# A helical minibinder against an HPt domain

An isoleucine projects from a helix of the target, an HPt domain-containing protein from Desulfovibrionaceae, and offers a nonpolar foothold between acidic side chains. The binder examined here is a 64-residue miniprotein that lays its first and third helices around it.

Target sequence: MDAASIAGALGKIGYDVDLYLDLCRICLQEIPVLRERLAGCPAQGSEEVFRLAHSCKNTCGAIGADICAALCARVETAARAGDAGETGALVGELVPELVRVEATVRRVLEDPVAYGLVPPE

Starting binder: MDEEEERERQRLRRILERLKKRVERADGPPEEIREIVAELDEYDFSVPELRDVIIKLAEKLNEQ

Folding the sequences together gives this model.
Amino acid sequence: MDAASIAGALGKIGYDVDLYLDLCRICLQEIPVLRERLAGCPAQGSEEVFRLAHSCKNTCGAIGADICAALCARVETAARAGDAGETGALVGELVPELVRVEATVRRVLEDPVAYGLVPPE
Amino acid sequence: MDEEEERERQRLRRILERLKKRVERADGPPEEIREIVAELDEYDFSVPELRDVIIKLAEKLNEQ
């Protein structure tokens, strides 16, 4: 998640910086939980992985974390197909990506200006 | 407990109303977004439900 993807997501909500930051706060409540459940999931079967990946896709998509959202969609597809090997491999890629997204979201909330998020005054 | 949840519900409803306004401006939103907006005032959503609706609506707006 970078300044260009943040700018894209911001544009979709009319450049409302405060609204975007509120979305980031909501997503930060969700991302650590989704990450932990996905990391713990090897025994839970494809249906649970599918539900977690679906929620994760929506969460990442809401704030413009598009690489992560695309990876979530690939996990969804593999889980729906019942491909346990591919699902496991993709979850192994997704968990570190969620760590990176979470860290970026925390930095955005700490210093929005560094990411081009300057409230109109 | 009920106080804290009610404050969070009201905060989430204000966020949702701002998102709803973005959808309702003279765009032609996709039918799924329109359906979400139509349901907003019909139901007394819990905190987790409000988060889910907010996230879904924001994700759908960003897909455009």

Every structure and outcome below reflects how a computational prediction sees the interface, and none is a laboratory measurement.

Initially, binder Leu12, Ile15, Arg51, Ile54 and Ile55 surround that isoleucine, target Ile26. Helix 1 also presents Arg18 to target Asp16 and Asp22, while helix 3 runs across target Asn58, Gly61 and Ala62. Each step mutates the template, meaning the highest-ranked design so far.

## The two ends of helix 3

Step 1 introduces Leu61→Tyr, and the design ranks far lower. Binder Leu61, near the end of helix 3, only grazes target Lys12 and Ile13, and with tyrosine the binder cannot be placed reliably. The larger ring may not fit there, although such light contacts do not establish a cause. The starting design remains the template.

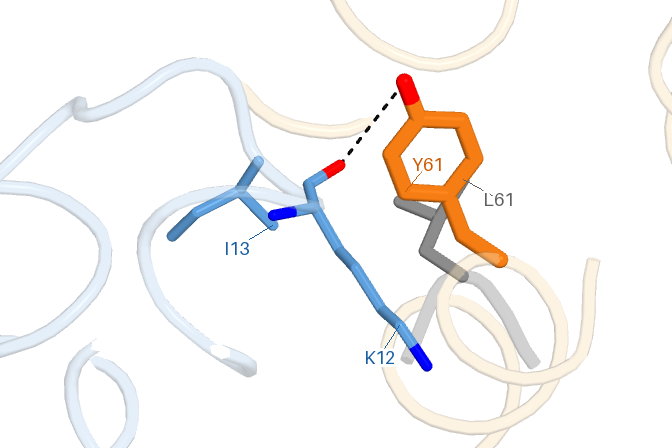
Binder Leu61→Tyr, with the old side chain in gray, the new one in orange, and target Lys12 and Ile13 in blue. Here and below, any dashes link polar atoms that lie close in one sampled model; some don't hold up in repeat predictions, and the text doesn't count them.

With Arg51→Lys in step 2, the modelled interaction gets stronger. At the other end of the helix 3 contact surface, arginine lies against target Ile26 and hydrogen-bonds to Gln29. Lysine does both and adds a salt bridge to target Glu30, perhaps because its compact ammonium group is easier to position beside the carboxylate. This variant becomes the template.

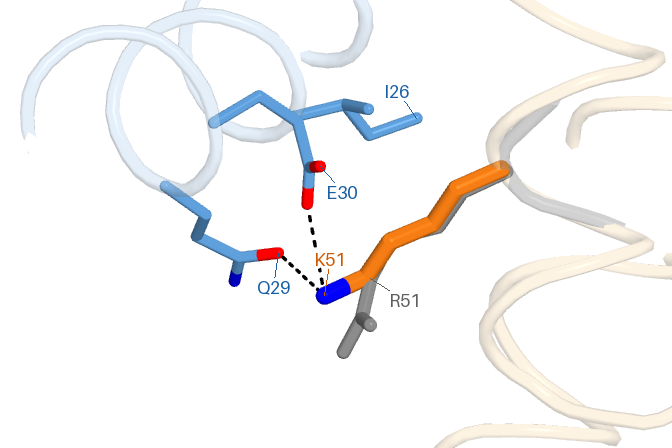
Binder Arg51→Lys beside target Ile26, Gln29 and Glu30.

Step 3 combines Arg18→Tyr, Lys51→Arg and Asn62→Thr, and ranks far lower. No dependable complex emerges, and the mutations are discarded. Tyrosine cannot reproduce the salt bridge to target Asp16, arginine undoes the previous step, and threonine may not reach the target Gly61 backbone as asparagine does. Their shares of the loss cannot be separated.

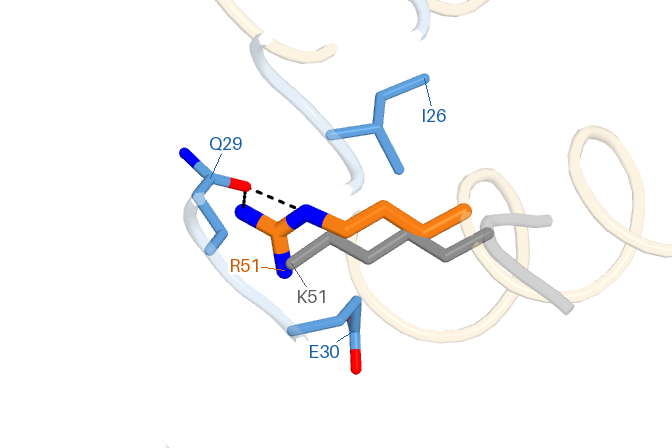
Binder Lys51→Arg with target Ile26, Gln29 and Glu30.

In step 4, the combination of Arg18→His, Arg22→Glu and Lys51→Phe is expected to reduce affinity greatly. The binding geometry is again uncertain. In the template, these positions engage target Asp16, the Ile13 backbone and Glu30, respectively. Stripping positive charge from a face that meets an acidic surface is a plausible cause, and the template stands.

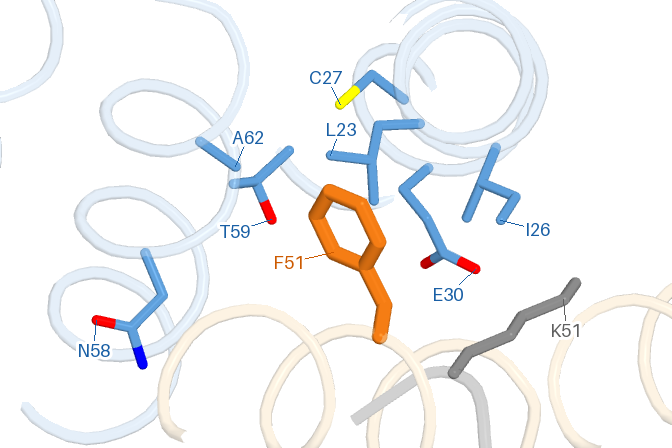
Binder Lys51→Phe among target residues including Ile26, Cys27, Glu30 and Thr59.

## Helix 1 and the rim of the site

Step 5 makes Leu19→Met in helix 1, and the modelled interaction gets weaker. Either side chain rests on the target's own Leu19, and binder Arg22 even gains a salt bridge to target Asp16, so the contacts do not explain the decline. Methionine may simply be more costly to immobilize. Leucine stays.

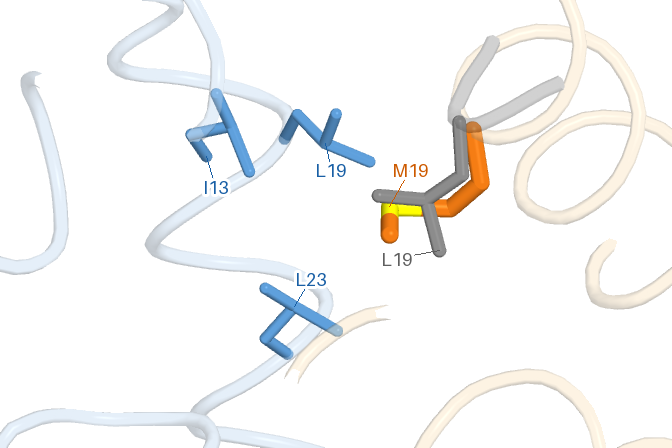
Binder Leu19→Met near target Ile13, Leu19 and Leu23.

Glu59→Met, in step 6, leaves the ranking essentially unchanged and is not adopted. From helix 3, both side chains cover target Asn58, Gly61 and Ala62. Since a neutral chain of similar length serves equally well, the glutamate's charge appears to contribute little.

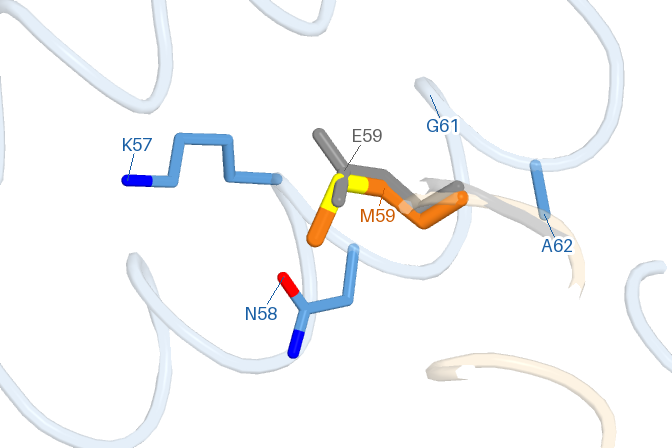
Binder Glu59→Met with target Lys57, Asn58, Gly61 and Ala62.

Step 7 tests Glu8→Tyr, which ranks about level with the template. Early in helix 1, glutamate only brushes target Gln29, whereas tyrosine hydrogen-bonds to it. Binder Arg11 gains a salt bridge to target Asp22 but also approaches the like charge of target Arg25. These effects may cancel, and an exposed hydrogen bond must compete with water. Glu8 is retained.

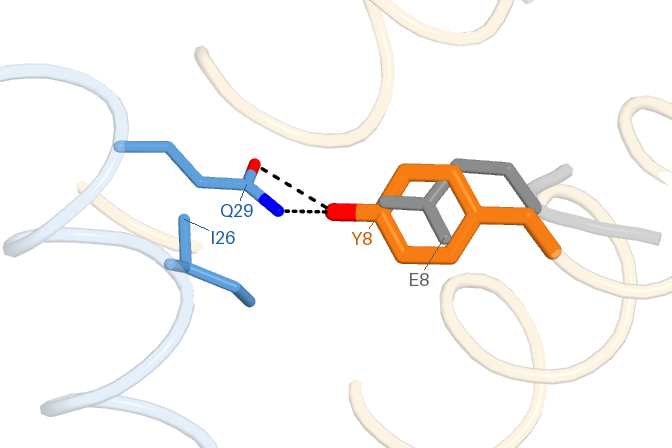
Binder Glu8→Tyr alongside target Ile26 and Gln29.

Ile15→Tyr, in step 8, is expected to reduce affinity. The template's isoleucine leans on target Asp22. Tyrosine spreads over target Asp18, Leu19 and Asp22 and hydrogen-bonds to the Asp18 backbone, but the whole binder shifts. Its Lys51 gains hydrogen bonds to target Ser55 and Thr59, while its Arg18 and Leu19 leave target Leu19 and its Arg22 loses the bond to the target Ile13 backbone. Accommodating the ring seems to unseat helix 1, and the mutation is dropped.

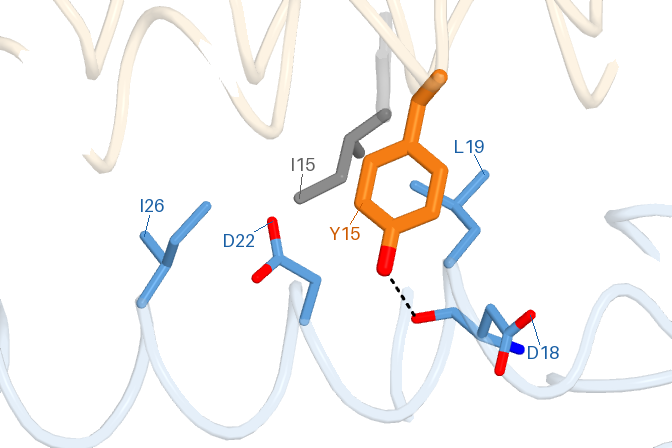
Binder Ile15→Tyr with target Asp18, Leu19, Asp22 and Ile26.

## The contact face of helix 3

Step 9 introduces Asn62→Gln, and the design ranks higher. Asparagine touches target Ala9 and hydrogen-bonds to the Gly61 backbone. Glutamine, one methylene longer, bonds instead to the backbone of target Ala9 and fits against Ala9, Lys12 and Ala62. Binder Arg18 also picks up contact with target Asp18. The extra reach probably seats the amide more snugly, and Gln62 enters the template.

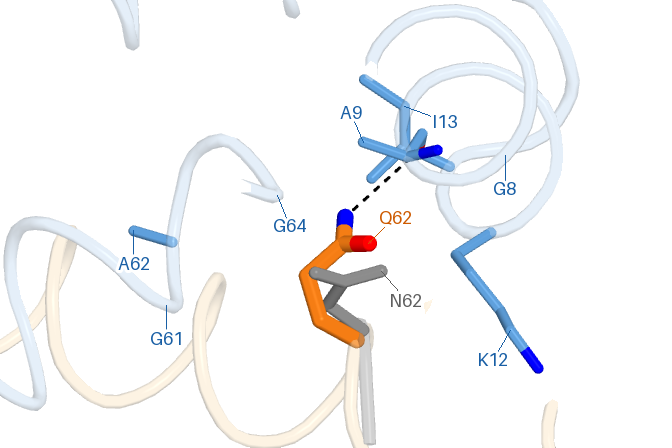
Binder Asn62→Gln amid target residues including Ala9, Lys12, Gly61 and Ala62.

After Glu59→Asn in step 10, the modelled interaction is about as strong as before. Asparagine hydrogen-bonds to target Asn58 and still touches Gly61, but no longer reaches Ala62, and binder Arg22 loses its packing against target Ile13. The exchange appears even, and the template keeps glutamate.

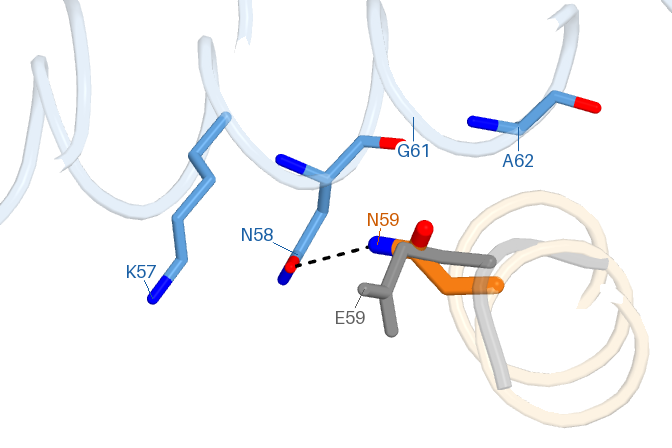
Binder Glu59→Asn beside target Lys57, Asn58, Gly61 and Ala62.

Step 11, Ile54→Trp, ranks far lower. Binder Ile54 sits directly against target Ile26, and the tryptophan variant has no trustworthy placement on the target. An indole is probably too bulky for this closely packed position, so isoleucine is kept.

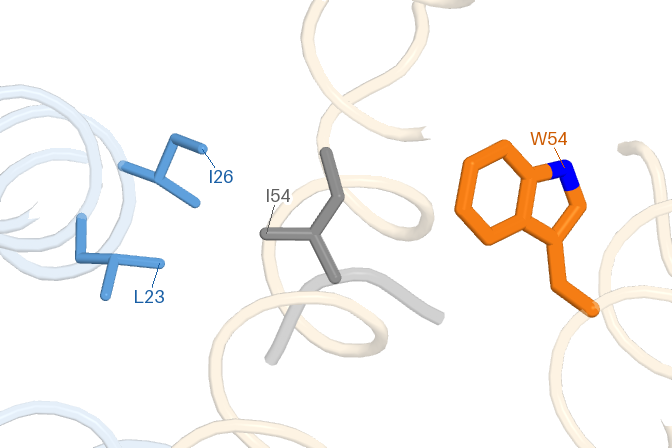
Binder Ile54→Trp, superimposed on the earlier design's pose, with target Leu23 and Ile26.

Step 12 joins Arg18→Lys, Ile55→Leu and Glu59→Asn, a set expected to enhance affinity. Lys18 preserves the salt bridge to target Asp16 and contact with Leu19, but gives up target Asp18 and Asp22. Leu55 stays on target Ile26 and trades Asn58 for Thr59. Asn59 hydrogen-bonds to target Asn58, which binder Lys56 now touches too. Because Asn59 alone makes little difference, the gain presumably involves one or both of the other mutations, possibly in concert with it. All three pass into the template.

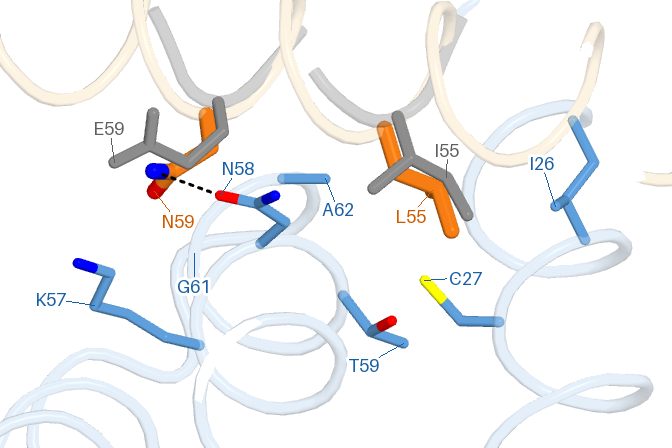
Binder Ile55→Leu and Glu59→Asn with target residues including Ile26, Asn58, Thr59 and Gly61.

## The nonpolar centre and its polar borders

With Leu19→Ser, Arg22→Lys and Leu61→Glu in step 13, the modelled interaction gets much weaker. Serine scarcely reaches target Leu19, and Glu61 has no lasting partner. Lys22 gains a salt bridge to target Asp16 but lacks arginine's bond to the Ile13 backbone. Elsewhere, binder Ile15 reaches target Ile26, while Gln62 loses target Ala9. Reduced nonpolar packing and lost backbone bonds may both contribute, and the set is rejected.

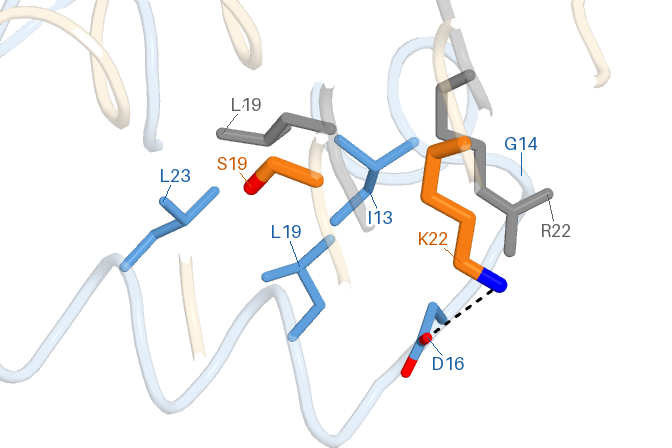
Binder Arg22→Lys and Leu19→Ser near target Ile13, Gly14, Asp16, Leu19 and Leu23.

Step 14 makes Leu55→Phe, which ranks lower. The ring keeps leucine's contacts with target Ile26 and Thr59 and extends to Cys27, Asn58 and Ala62. Binder Lys51 adds packing against target Glu30, while Lys56 loses target Asn58. The contacts alone do not account for the result, though a rigid ring may fit with some strain. Leu55 remains.

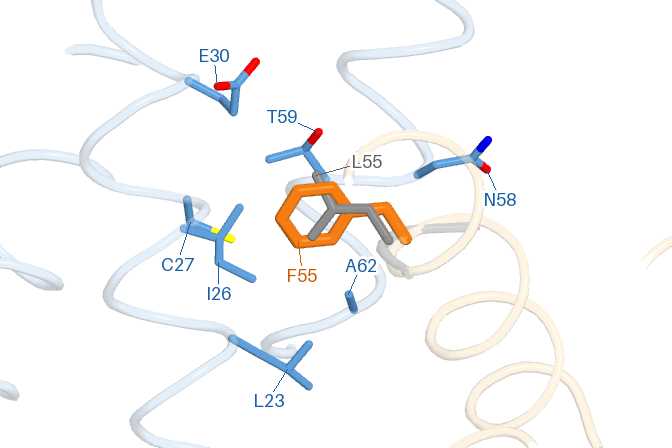
Binder Leu55→Phe among target residues including Ile26, Cys27, Asn58, Thr59 and Ala62.

Together, Ile54→Ala, Lys56→Arg and Gln62→Asp in step 15 are expected to reduce affinity sharply. Alanine hardly reaches target Ile26, and Arg56 only skims target Asn58. Asp62 lacks glutamine's bond to target Ala9, and the backbone of binder Gln64 releases target Lys12. Shorter side chains at 54 and 62 plausibly loosen helix 3, although no mutation is isolated here. None is carried forward.

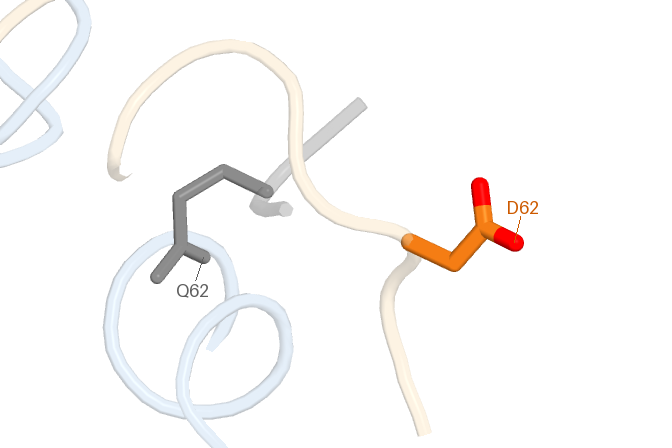
Binder Gln62→Asp, with the old binder superimposed on the new pose and no target residue within drawing range.

Step 16 brings Arg22→Lys, Lys51→Met and Leu55→Tyr, and the design ranks far below the template. Lys22 keeps the bond to the target Ile13 backbone and pairs with Asp16, but binder Lys18 loses that same partner. Methionine forfeits the polar links to target Gln29 and Glu30. Tyr55 still meets target Ile26 and Thr59, yet target Asn58 loses its packing with binder Lys56 and its hydrogen bond with Asn59. The damage seems distributed, and the template is unchanged.

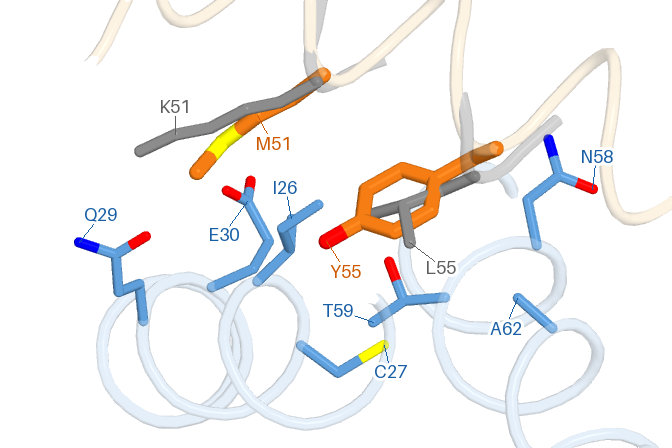
Binder Leu55→Tyr and Lys51→Met with target residues including Ile26, Gln29, Glu30 and Thr59.

In step 17, Glu8→Asp, Ile15→Arg and Lys18→Pro make the modelled interaction much weaker. Asp8 has no persistent target contact, while Arg15 forms a salt bridge to target Asp22. Pro18 touches target Leu19 but cannot pair with Asp16, and binder Lys51 loses its bridge to target Glu30. Proline also lacks a backbone amide hydrogen and may distort helix 1, though its individual effect is untested. These mutations are set aside.

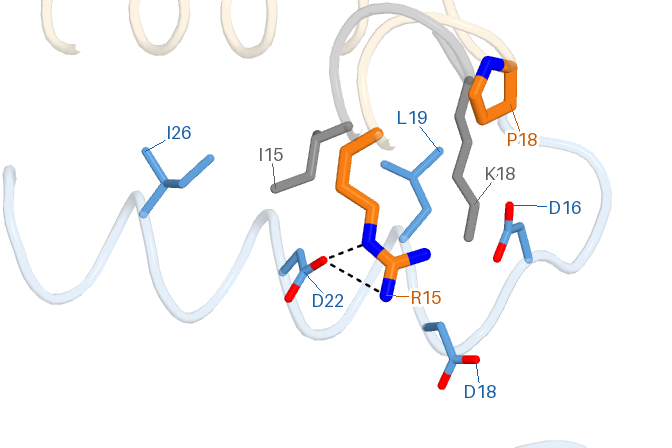
Binder Ile15→Arg and Lys18→Pro beside target Asp16, Asp18, Leu19, Asp22 and Ile26.

## The interface as a whole

The best design overall comes from step 12. It carries Arg18→Lys, Arg51→Lys, Ile55→Leu, Glu59→Asn and Asn62→Gln, ranks far higher than the start, and has a confidently predicted interface.

Final binder: MDEEEERERQRLRRILEKLKKRVERADGPPEEIREIVAELDEYDFSVPELKDVILKLANKLQEQ

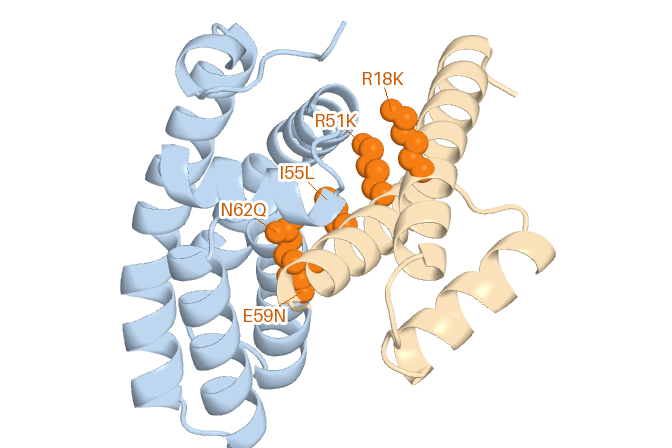
The final complex, with the target in pale blue, the binder in pale orange, and side chains that differ from the start as orange spheres.

The predictions favor medium-sized aliphatic side chains at the centre: binder Leu12, Ile54 and Leu55 around target Ile26, Ile15 against target Asp22, and Leu19 against its target namesake. Binder Ala58 fits against target Leu23 and Ala62, although it, like Leu12, is never varied.

Around this centre, they favor positive charges and hydrogen-bond donors of suitable reach. Binder Lys51 pairs with target Glu30, Lys18 with target Asp16, and Arg11 with target Asp22, while binder Arg22 and Gln62 engage the target backbone at Ile13 and Ala9. Lys51 and Gln62 have the clearest support, since each raises the ranking on its own. Binder positions 8 and 59 tolerate the single substitutions tested.

The predictions disfavor the aromatic replacements tried at binder positions 15, 54, 55 and 61, even where these add contacts, as well as methionine at 19. Less directly, the combined mutations argue against shrinking the core residues, removing the positive charges that face the target's acids, or placing proline within helix 1.